Interviewer: The target is a DUF596 domain-containing protein from Enterobacterales: MLTNEEYKEITGAAELQALDSLWAYSIPDNRSPENFSFSERKEVFFYLLEKLLQEGRIRLAKNGVFLEGKLKEQVEMLRSRFPKNEIEMNDGAWFFYDRCPGGAVWFLPGRPPEWT

The starting nanobody, numbered sequentially along its chain: EVQLVESGGGLVQPGGSLRLSCAASGSIFDDYNKAWYRQAPGKGRELVAGIYIFDDTKYADSVKGRFTISRDNAKNTLYLQMNSLRPEDTAVYYCAFVSLGPLEEGNMDYWGQGTLVTVSS

The two are predicted to dock like this:
Amino acid sequence: MLTNEEYKEITGAAELQALDSLWAYSIPDNRSPENFSFSERKEVFFYLLEKLLQEGRIRLAKNGVFLEGKLKEQVEMLRSRFPKNEIEMNDGAWFFYDRCPGGAVWFLPGRPPEWT
Amino acid sequence: EVQLVESGGGLVQPGGSLRLSCAASGSIFDDYNKAWYRQAPGKGRELVAGIYIFDDTKYADSVKGRFTISRDNAKNTLYLQMNSLRPEDTAVYYCAFVSLGPLEEGNMDYWGQGTLVTVSS
Repeated sequence: MLTNEEYKEITGAAELQALDSLWAYSIPDNRSPENFSFSERKEVFFYLLEKLLQEGRIRLAKNGVFLEGKLKEQVEMLRSRFPKNEIEMNDGAWFFYDRCPGGAVWFLPGRPPEWT
Repeated sequence: EVQLVESGGGLVQPGGSLRLSCAASGSIFDDYNKAWYRQAPGKGRELVAGIYIFDDTKYADSVKGRFTISRDNAKNTLYLQMNSLRPEDTAVYYCAFVSLGPLEEGNMDYWGQGTLVTVSS
């Protein structure tokens, strides 16, 4: 999927930002947008999201409340509601719609949680 | 109260196999990263194997290809299958769980009390 170096670079750039930024960076540097389908980008996005969750760097929350239930179930809810194409994604604006089940809360060492 | 209980340790000959189990409280199993650590006499504790919430695994170089970490969420149990055992695998083995963080010794939320594995002729 991604090299360890690509993972660190992308997640470093997306740190402390909303999930629309993670989506924006979900194209590896070695590929042009025209050669990288929406479905491939979605796979990269979820790969990054799962790693951030399991490493404890983020949690998902909506309207100031952390999502309930098991983390795998939260990810599957996001997958099931995820836009099917770029029109629905609306350049990343979808992450701020009511239909999006959650956004990122970042956890950095020695700092309080950062809500996006 | 959270408790981790290891079992399956014992005396085994070189080349033999053992399967370690770690039973955990049900409320903490699914959303924790999980690891096996070991501590040989006179040495520090070292990570042997880990399994993350989304099922990524990692292994110490010294055990790759010989040890397999696995879990059964329905039974709230973590396993370590240890094959082709060598005398240098002799140690007390600990399971350890952390809620969403790296598999580093200082980050672990819960530790078991350990199970002794002795590999000797």

Designer: All structures and binding effects here are inferred by computation, not observed.

Interviewer: The first candidate is Phe54Tyr, in the binder's CDR2. Phe54 packs against target Glu50, Leu53, Gln54, Leu71, Lys72 and Val75, and its backbone hydrogen-bonds to Gln54. Is the variant predicted to bind more tightly than the starting design?

Designer: No, much less tightly, by prediction, and no reliable pose emerges. This partly hydrophobic patch probably cannot accommodate the added hydroxyl.

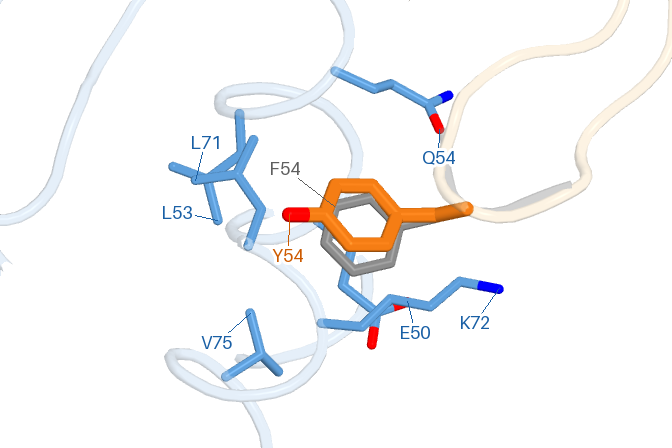
Phe54Tyr overlaid on the earlier pose near target Leu53, Leu71 and Val75, with the old side chain gray, the new orange and target residues blue. These views use one predicted model apiece and draw its polar contacts as dashes; the text follows the consensus of the predictions, so the two can differ.

Interviewer: Next come Gly101Ser and Gly106Glu, in CDR3. Gly101 grazes target Gln54, Glu55 and Gly56, while Gly106 has no lasting contact. How would this candidate fare?

Designer: Likely better, so it becomes the running best. The contacts are unchanged and don't explain the gain. Losing two glycines may steady the loop, but neither replacement can be credited individually.

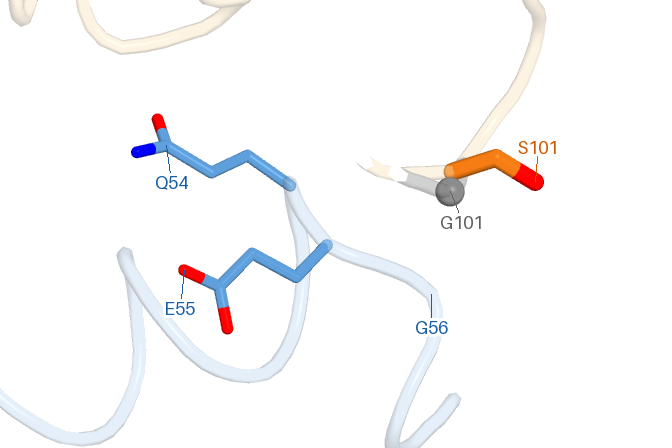
Gly101Ser beside target Gln54, Glu55 and Gly56.

Interviewer: If we make Phe54His, at the ring lying against target Leu71 and Val75, and Ser101Tyr, where the serine brushes target Gln54, do we lose predicted affinity?

Designer: Yes, predicted affinity falls sharply, with no dependable placement. Histidine may be too polar for that patch, or tyrosine too bulky for the loop.

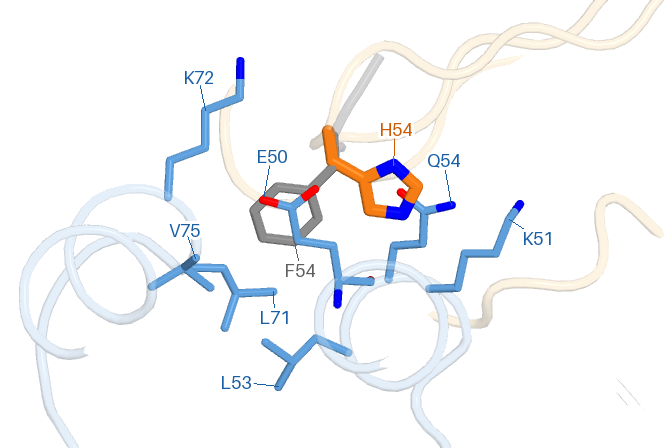
Phe54His overlaid on the earlier pose near target Leu53, Leu71 and Val75.

Interviewer: What's the verdict on Phe54Ser with Asp56Tyr? Besides the packed ring, this replaces a CDR2 aspartate that salt-bridges to target Lys51 and hydrogen-bonds to target Gln54.

Designer: Unfavorable: far weaker predicted binding, and the complex is uncertain. Losing either the hydrophobic surface or the charge pair could account for it.

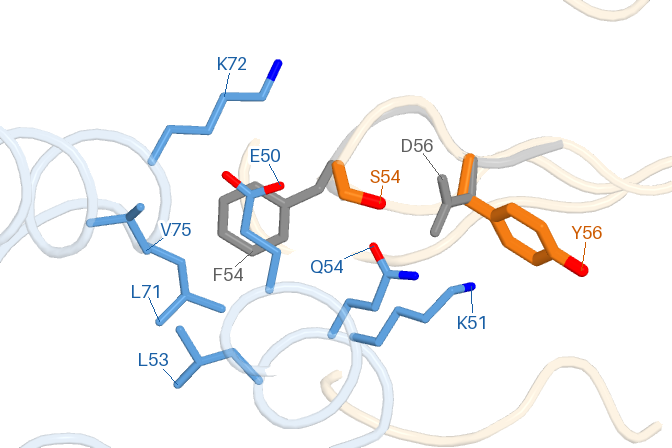
Phe54Ser and Asp56Tyr overlaid on the earlier pose near target Lys51, Gln54 and Leu71.

Interviewer: Binder Tyr52, in CDR2, rests against target Gln54, and Ser101 lightly touches it. Is Tyr52Arg with Ser101Asn expected to bind more tightly than the running best?

Designer: No, it is predicted to bind far less tightly, without a trustworthy pose. Arginine gives up the aromatic ring and brings positive charge near target Lys51, though the asparagine may contribute too.

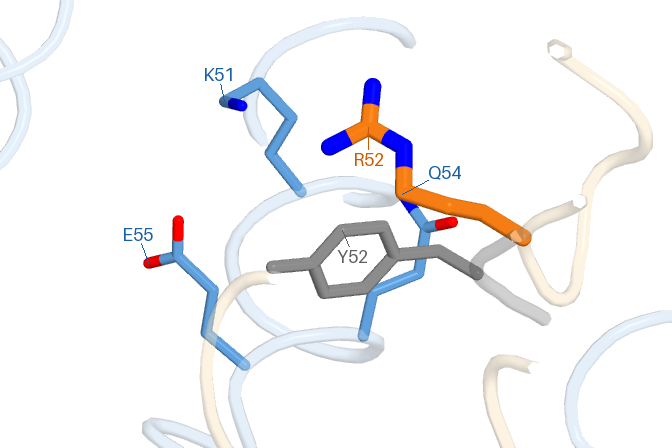
Tyr52Arg with target Lys51, Gln54 and Glu55.

Interviewer: Were the binder to carry Ile53Phe and Asp56Phe, how would it fare? In CDR2, Ile53 packs against target Gln54, and Asp56 pairs with target Lys51.

Designer: Likely much worse, with no clear docking position. Two extra rings may crowd the site, and phenylalanine cannot replace the aspartate's polar bonds.

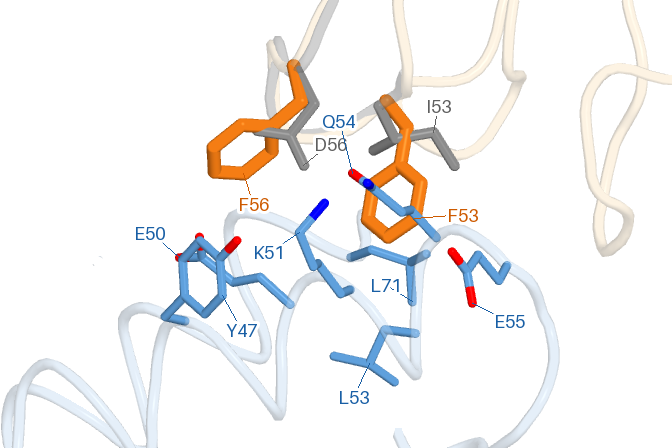
Ile53Phe and Asp56Phe overlaid on the earlier pose near target Lys51, Gln54 and Leu71.

Interviewer: If we make Phe54Ser alone, replacing the ring against target Leu53, Leu71 and Val75, do we lose modelled affinity?

Designer: Yes, heavily, in the prediction, and the pose is unresolved. This replacement is enough to do the damage, presumably because serine leaves the hydrophobic patch uncovered.

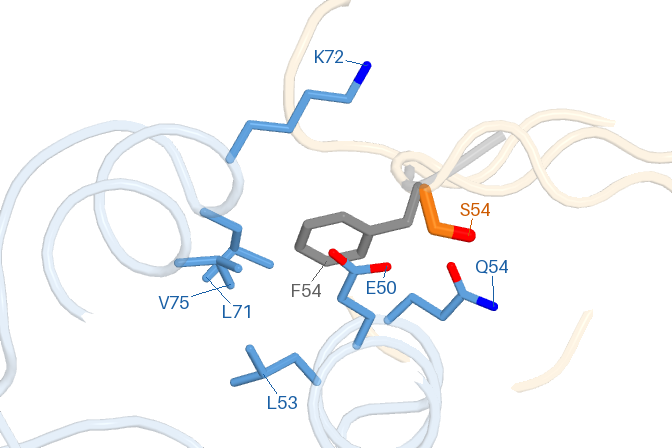
Phe54Ser overlaid on the earlier pose near target Leu53, Leu71 and Val75.

Interviewer: What's the verdict on Asn33Tyr with Ser101Gly? Asn33, in CDR1, hydrogen-bonds to the backbone of target Gln54, a residue Ser101 only skims.

Designer: Strongly unfavorable for predicted binding, with no convincing complex. The starting design tolerates Gly101, so suspicion falls on tyrosine, which probably cannot reproduce the short asparagine's hydrogen bond.

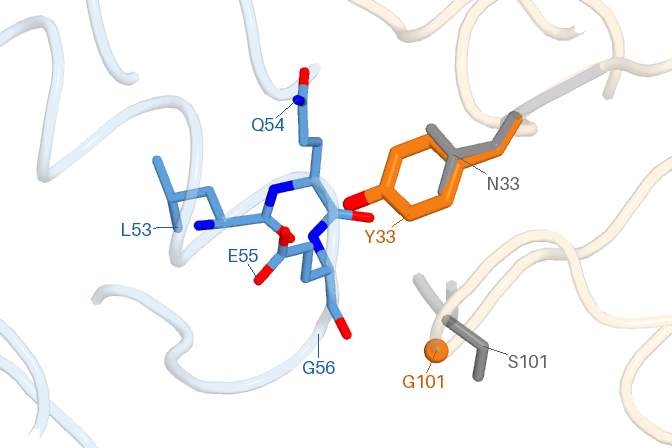
Asn33Tyr and Ser101Gly overlaid on the earlier pose near target Gln54, Glu55 and Gly56.

Interviewer: Leu100, in CDR3, makes only glancing contact with target Leu53, Gln54, Glu55, Gly56, Arg59 and Leu71. Is Leu100Pro predicted to bind more tightly than the running best?

Designer: Yes, it is, and it is carried forward. Pro100 packs against target Gln54, and Ser101 gains a backbone-to-backbone hydrogen bond with that residue, although binder Ile53 no longer packs there. Proline's restricted backbone may hold the loop in a shape suited to that bond.

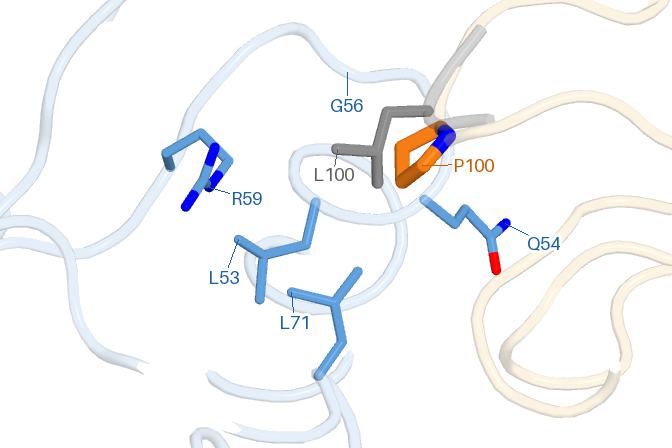
Leu100Pro beside target Leu53, Gln54 and Gly56.

Interviewer: How would Tyr32Asn in CDR1 with Val98Thr in CDR3 fare? Neither original residue consistently touches the target.

Designer: Likely on par with the running best, which stays. The new residues make no steady contact either, so their polarity probably matters little to the interface.

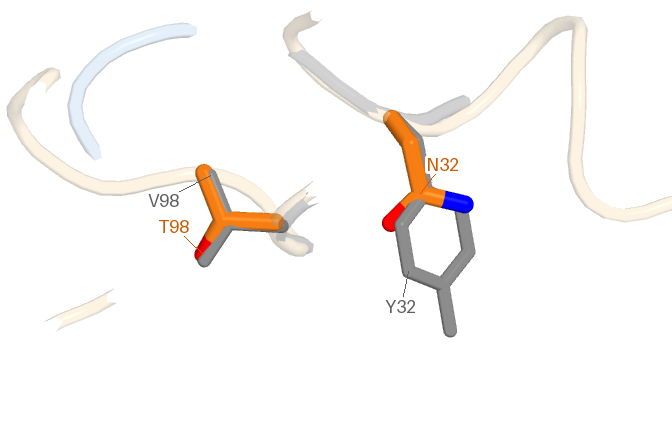
Tyr32Asn and Val98Thr, with no target residue close enough to draw.

Interviewer: If we make Tyr52Ile, exchanging the ring that lies against target Gln54, are we expected to lose affinity?

Designer: Yes, computed affinity drops steeply, and the binder finds no settled position. Hydrophobicity alone seems insufficient; the glutamine may need tyrosine's flat shape against it.

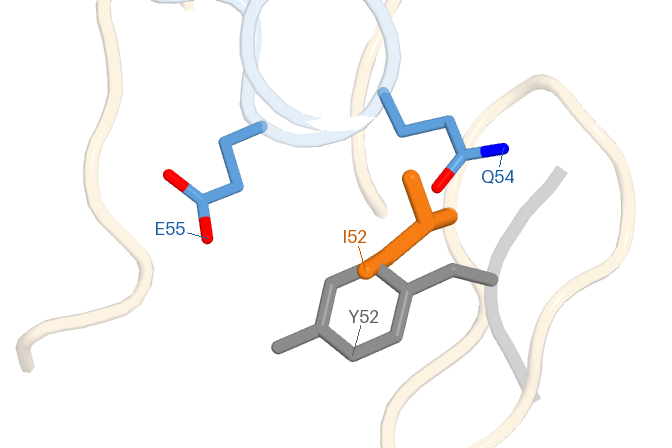
Tyr52Ile with target Gln54 and Glu55.

Interviewer: What's the verdict on Asn33Tyr with Asp56Gly? Both original residues hydrogen-bond to target Gln54, and Asp56 also pairs with target Lys51.

Designer: Unfavorable: much weaker modelled binding, with no credible pose. Both polar anchors are replaced at once, so their shares of the loss cannot be separated.

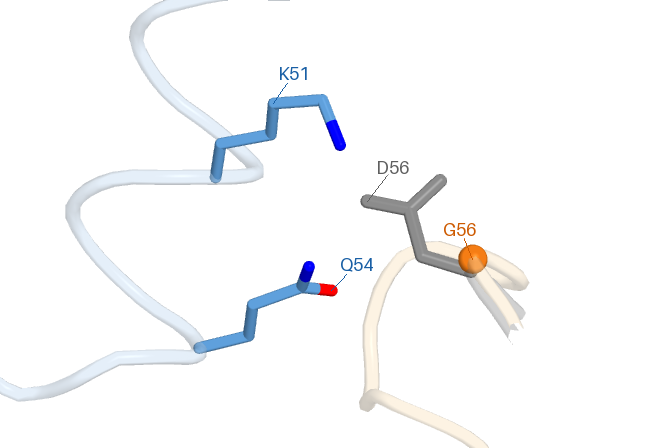
Asp56Gly overlaid on the earlier pose near target Lys51 and Gln54.

Interviewer: Is Val98Thr alone, at a position with no stable target contact, expected to bind more tightly than the running best?

Designer: No, about as tightly, by prediction, so it is not kept. Threonine resembles valine in shape and likewise stays off the target.

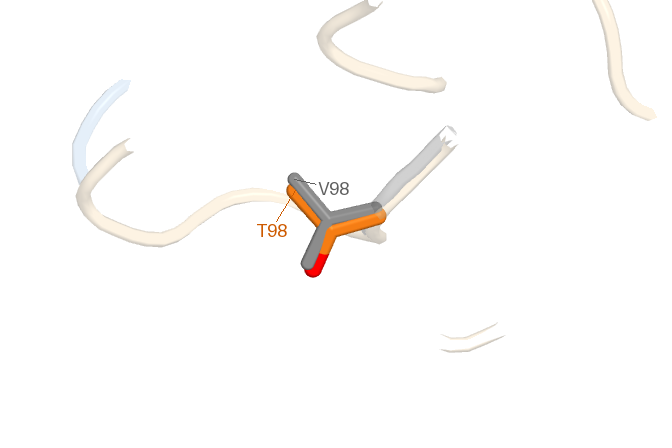
Val98Thr, with no target residue within drawing distance.

Interviewer: How would Tyr52Trp with Ile53Gly fare? Tyr52 packs against target Gln54, while Ile53 now just brushes target Gln54, Leu71 and Lys72.

Designer: Likely far worse, and its placement is unreliable. Tryptophan may be too large for tyrosine's spot, or glycine may loosen the loop that presents binder Phe54.

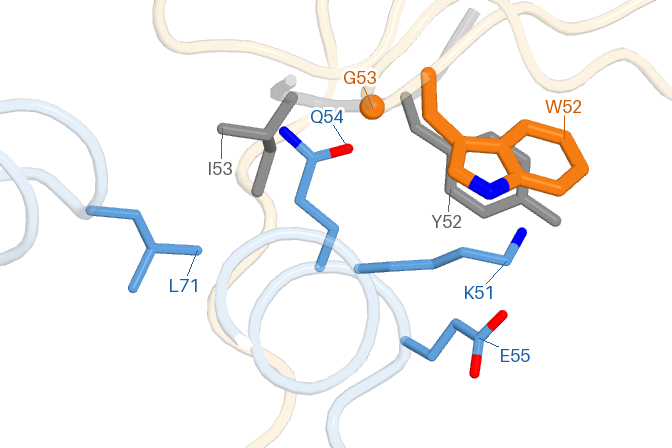
Tyr52Trp and Ile53Gly with target Lys51, Gln54 and Leu71.

Interviewer: Asp30, in CDR1, packs against target Lys70 and forms a salt bridge with it. If we make Asp30Arg, do we lose computed affinity?

Designer: Yes, a large loss is predicted, with no well-defined complex. Reversing the charge probably turns attraction to the lysine into repulsion.

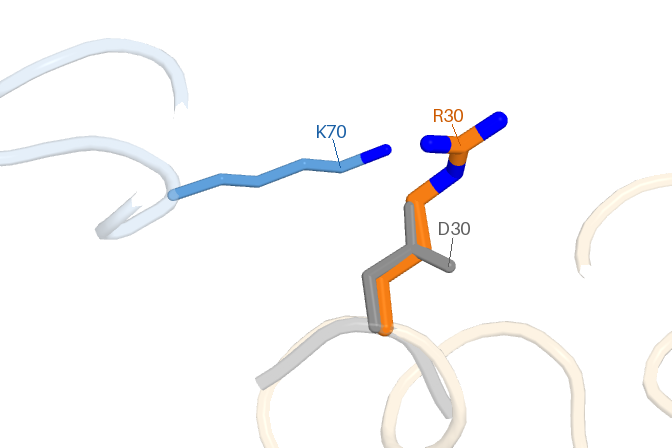
Asp30Arg overlaid on the earlier pose beside target Lys70.

Interviewer: What's the verdict on Phe54Ala with Asp56Glu? Phe54 covers target Leu71 and Val75, and Asp56 bonds to target Lys51 and Gln54.

Designer: Unfavorable: predicted binding is far weaker, and the docking is uncertain. Alanine probably leaves a gap, much as serine would. Glutamate keeps the charge, but this pair cannot show whether its extra length is tolerated.

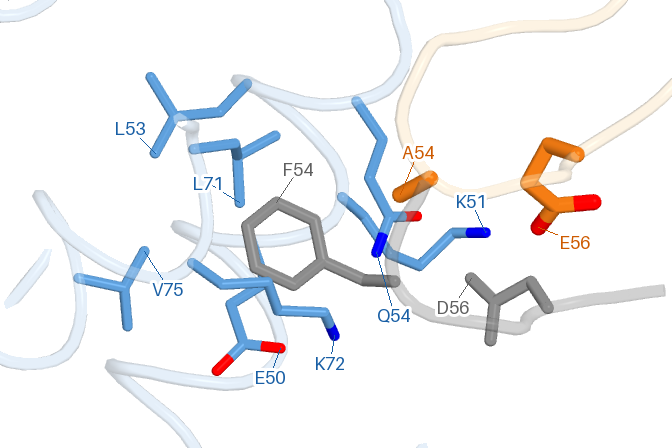
Phe54Ala and Asp56Glu with target Lys51, Gln54, Leu71 and Val75.

Interviewer: Is Phe54Trp with Ser101Asn predicted to bind more tightly than the running best? Phe54 sits on that same patch, and Ser101 now has its backbone bond to target Gln54.

Designer: No, far less tightly in the model, which offers no firm pose. Together with the other replacements for Phe54, this suggests a close fit for phenylalanine, though Asn101 could share the blame.

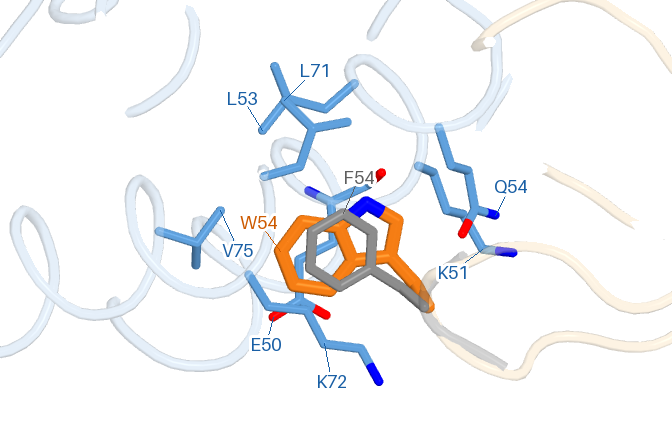
Phe54Trp overlaid on the earlier pose near target Leu53, Leu71 and Val75.

Interviewer: Were the binder to carry Lys34Met in CDR1 and Ser99Arg in CDR3, how would it fare? Neither original residue keeps contact with the target.

Designer: Likely better, and this becomes the running best. Neither new residue steadily touches the target. Binder Ile53 gains packing against target Leu71, while Asp30 loses its packing and salt bridge with target Lys70. The benefit may be indirect, through loop positioning, and cannot be assigned to either replacement.

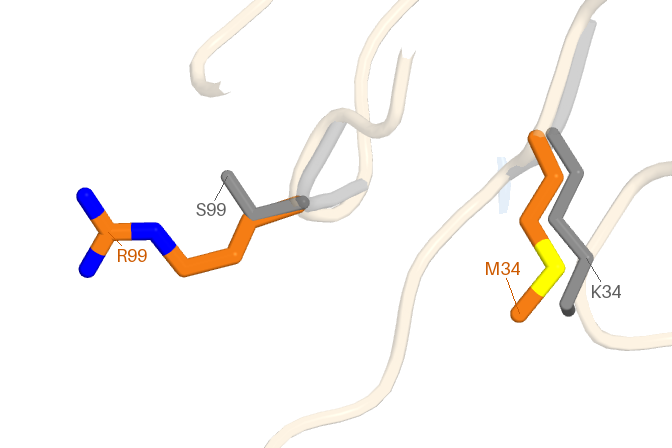
Lys34Met and Ser99Arg, with no target residue near enough to show.

Interviewer: If we make Asp55His and Pro100Ala, are we expected to lose affinity? Asp55, in CDR2, salt-bridges to target Lys72, and Pro100 packs against target Gln54.

Designer: Yes, predicted affinity falls. His55 makes a hydrogen bond to target Lys72 instead, and Ala100 forms a backbone bond with target Gly56. Asp30 regains target Lys70, and binder Arg71 no longer sits near the like-charged Lys72, but Ile53 and Phe54 lose packing against target Leu71 and Leu53, respectively. The lost charge pair, packing and proline rigidity plausibly outweigh the gains.

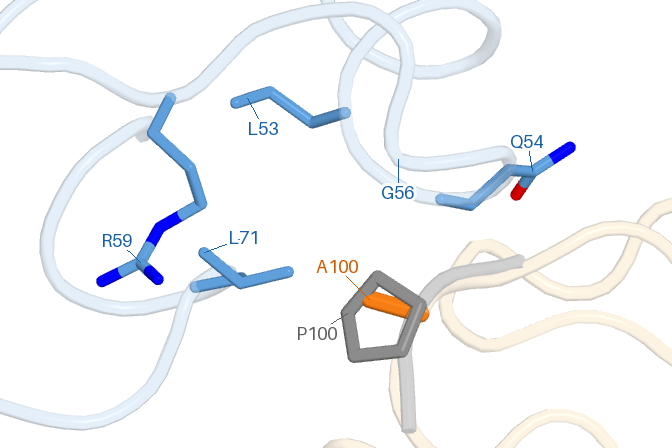
Pro100Ala beside target Leu53, Gln54 and Gly56.

Interviewer: Which design is best overall?

Designer: The one carrying Gly101Ser, Gly106Glu, Leu100Pro, Lys34Met and Ser99Arg. It is predicted to bind far better than the start, with a confidently modelled interface.

Its sequence is: EVQLVESGGGLVQPGGSLRLSCAASGSIFDDYNMAWYRQAPGKGRELVAGIYIFDDTKYADSVKGRFTISRDNAKNTLYLQMNSLRPEDTAVYYCAFVRPSPLEEENMDYWGQGTLVTVSS

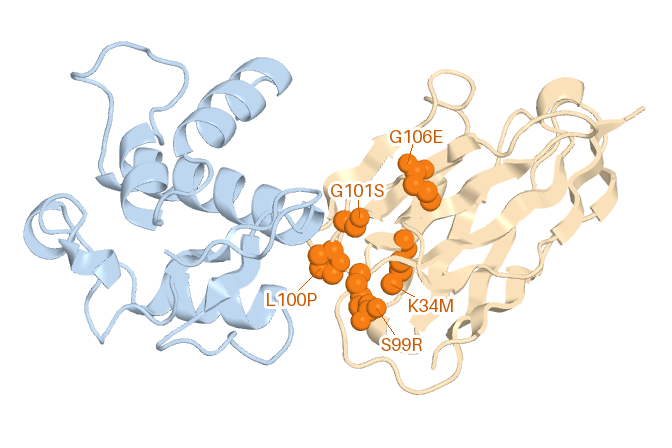
The final complex, with the target pale blue, the binder pale orange and side chains that differ from the start as orange spheres.

Interviewer: What does this target want from a binder?

Designer: The predictions favor phenylalanine at binder position 54, covering target Leu53, Leu71 and Val75. They also favor surrounding target Gln54, with packing from Tyr52, Ile53 and Pro100, and hydrogen bonds from Asn33, Asp56 and the backbones of Phe54 and Ser101. Acidic side chains suit the target's lysines: Asp56 pairs with Lys51, Asp55 with Lys72, and Asp31 packs against Lys70 while bonding to the backbone of target Leu71.

The predictions argue against shrinking Phe54 or adding polarity to it, swapping out Tyr52's ring, and putting positive charge at position 30, even though the Asp30 salt bridge itself appears dispensable. Replacing Asn33, Asp55 or Asp56 also looks risky, though that evidence comes only from paired replacements. The predicted gains come from keeping CDR2 intact and adjusting CDR3 and residues off the contact surface.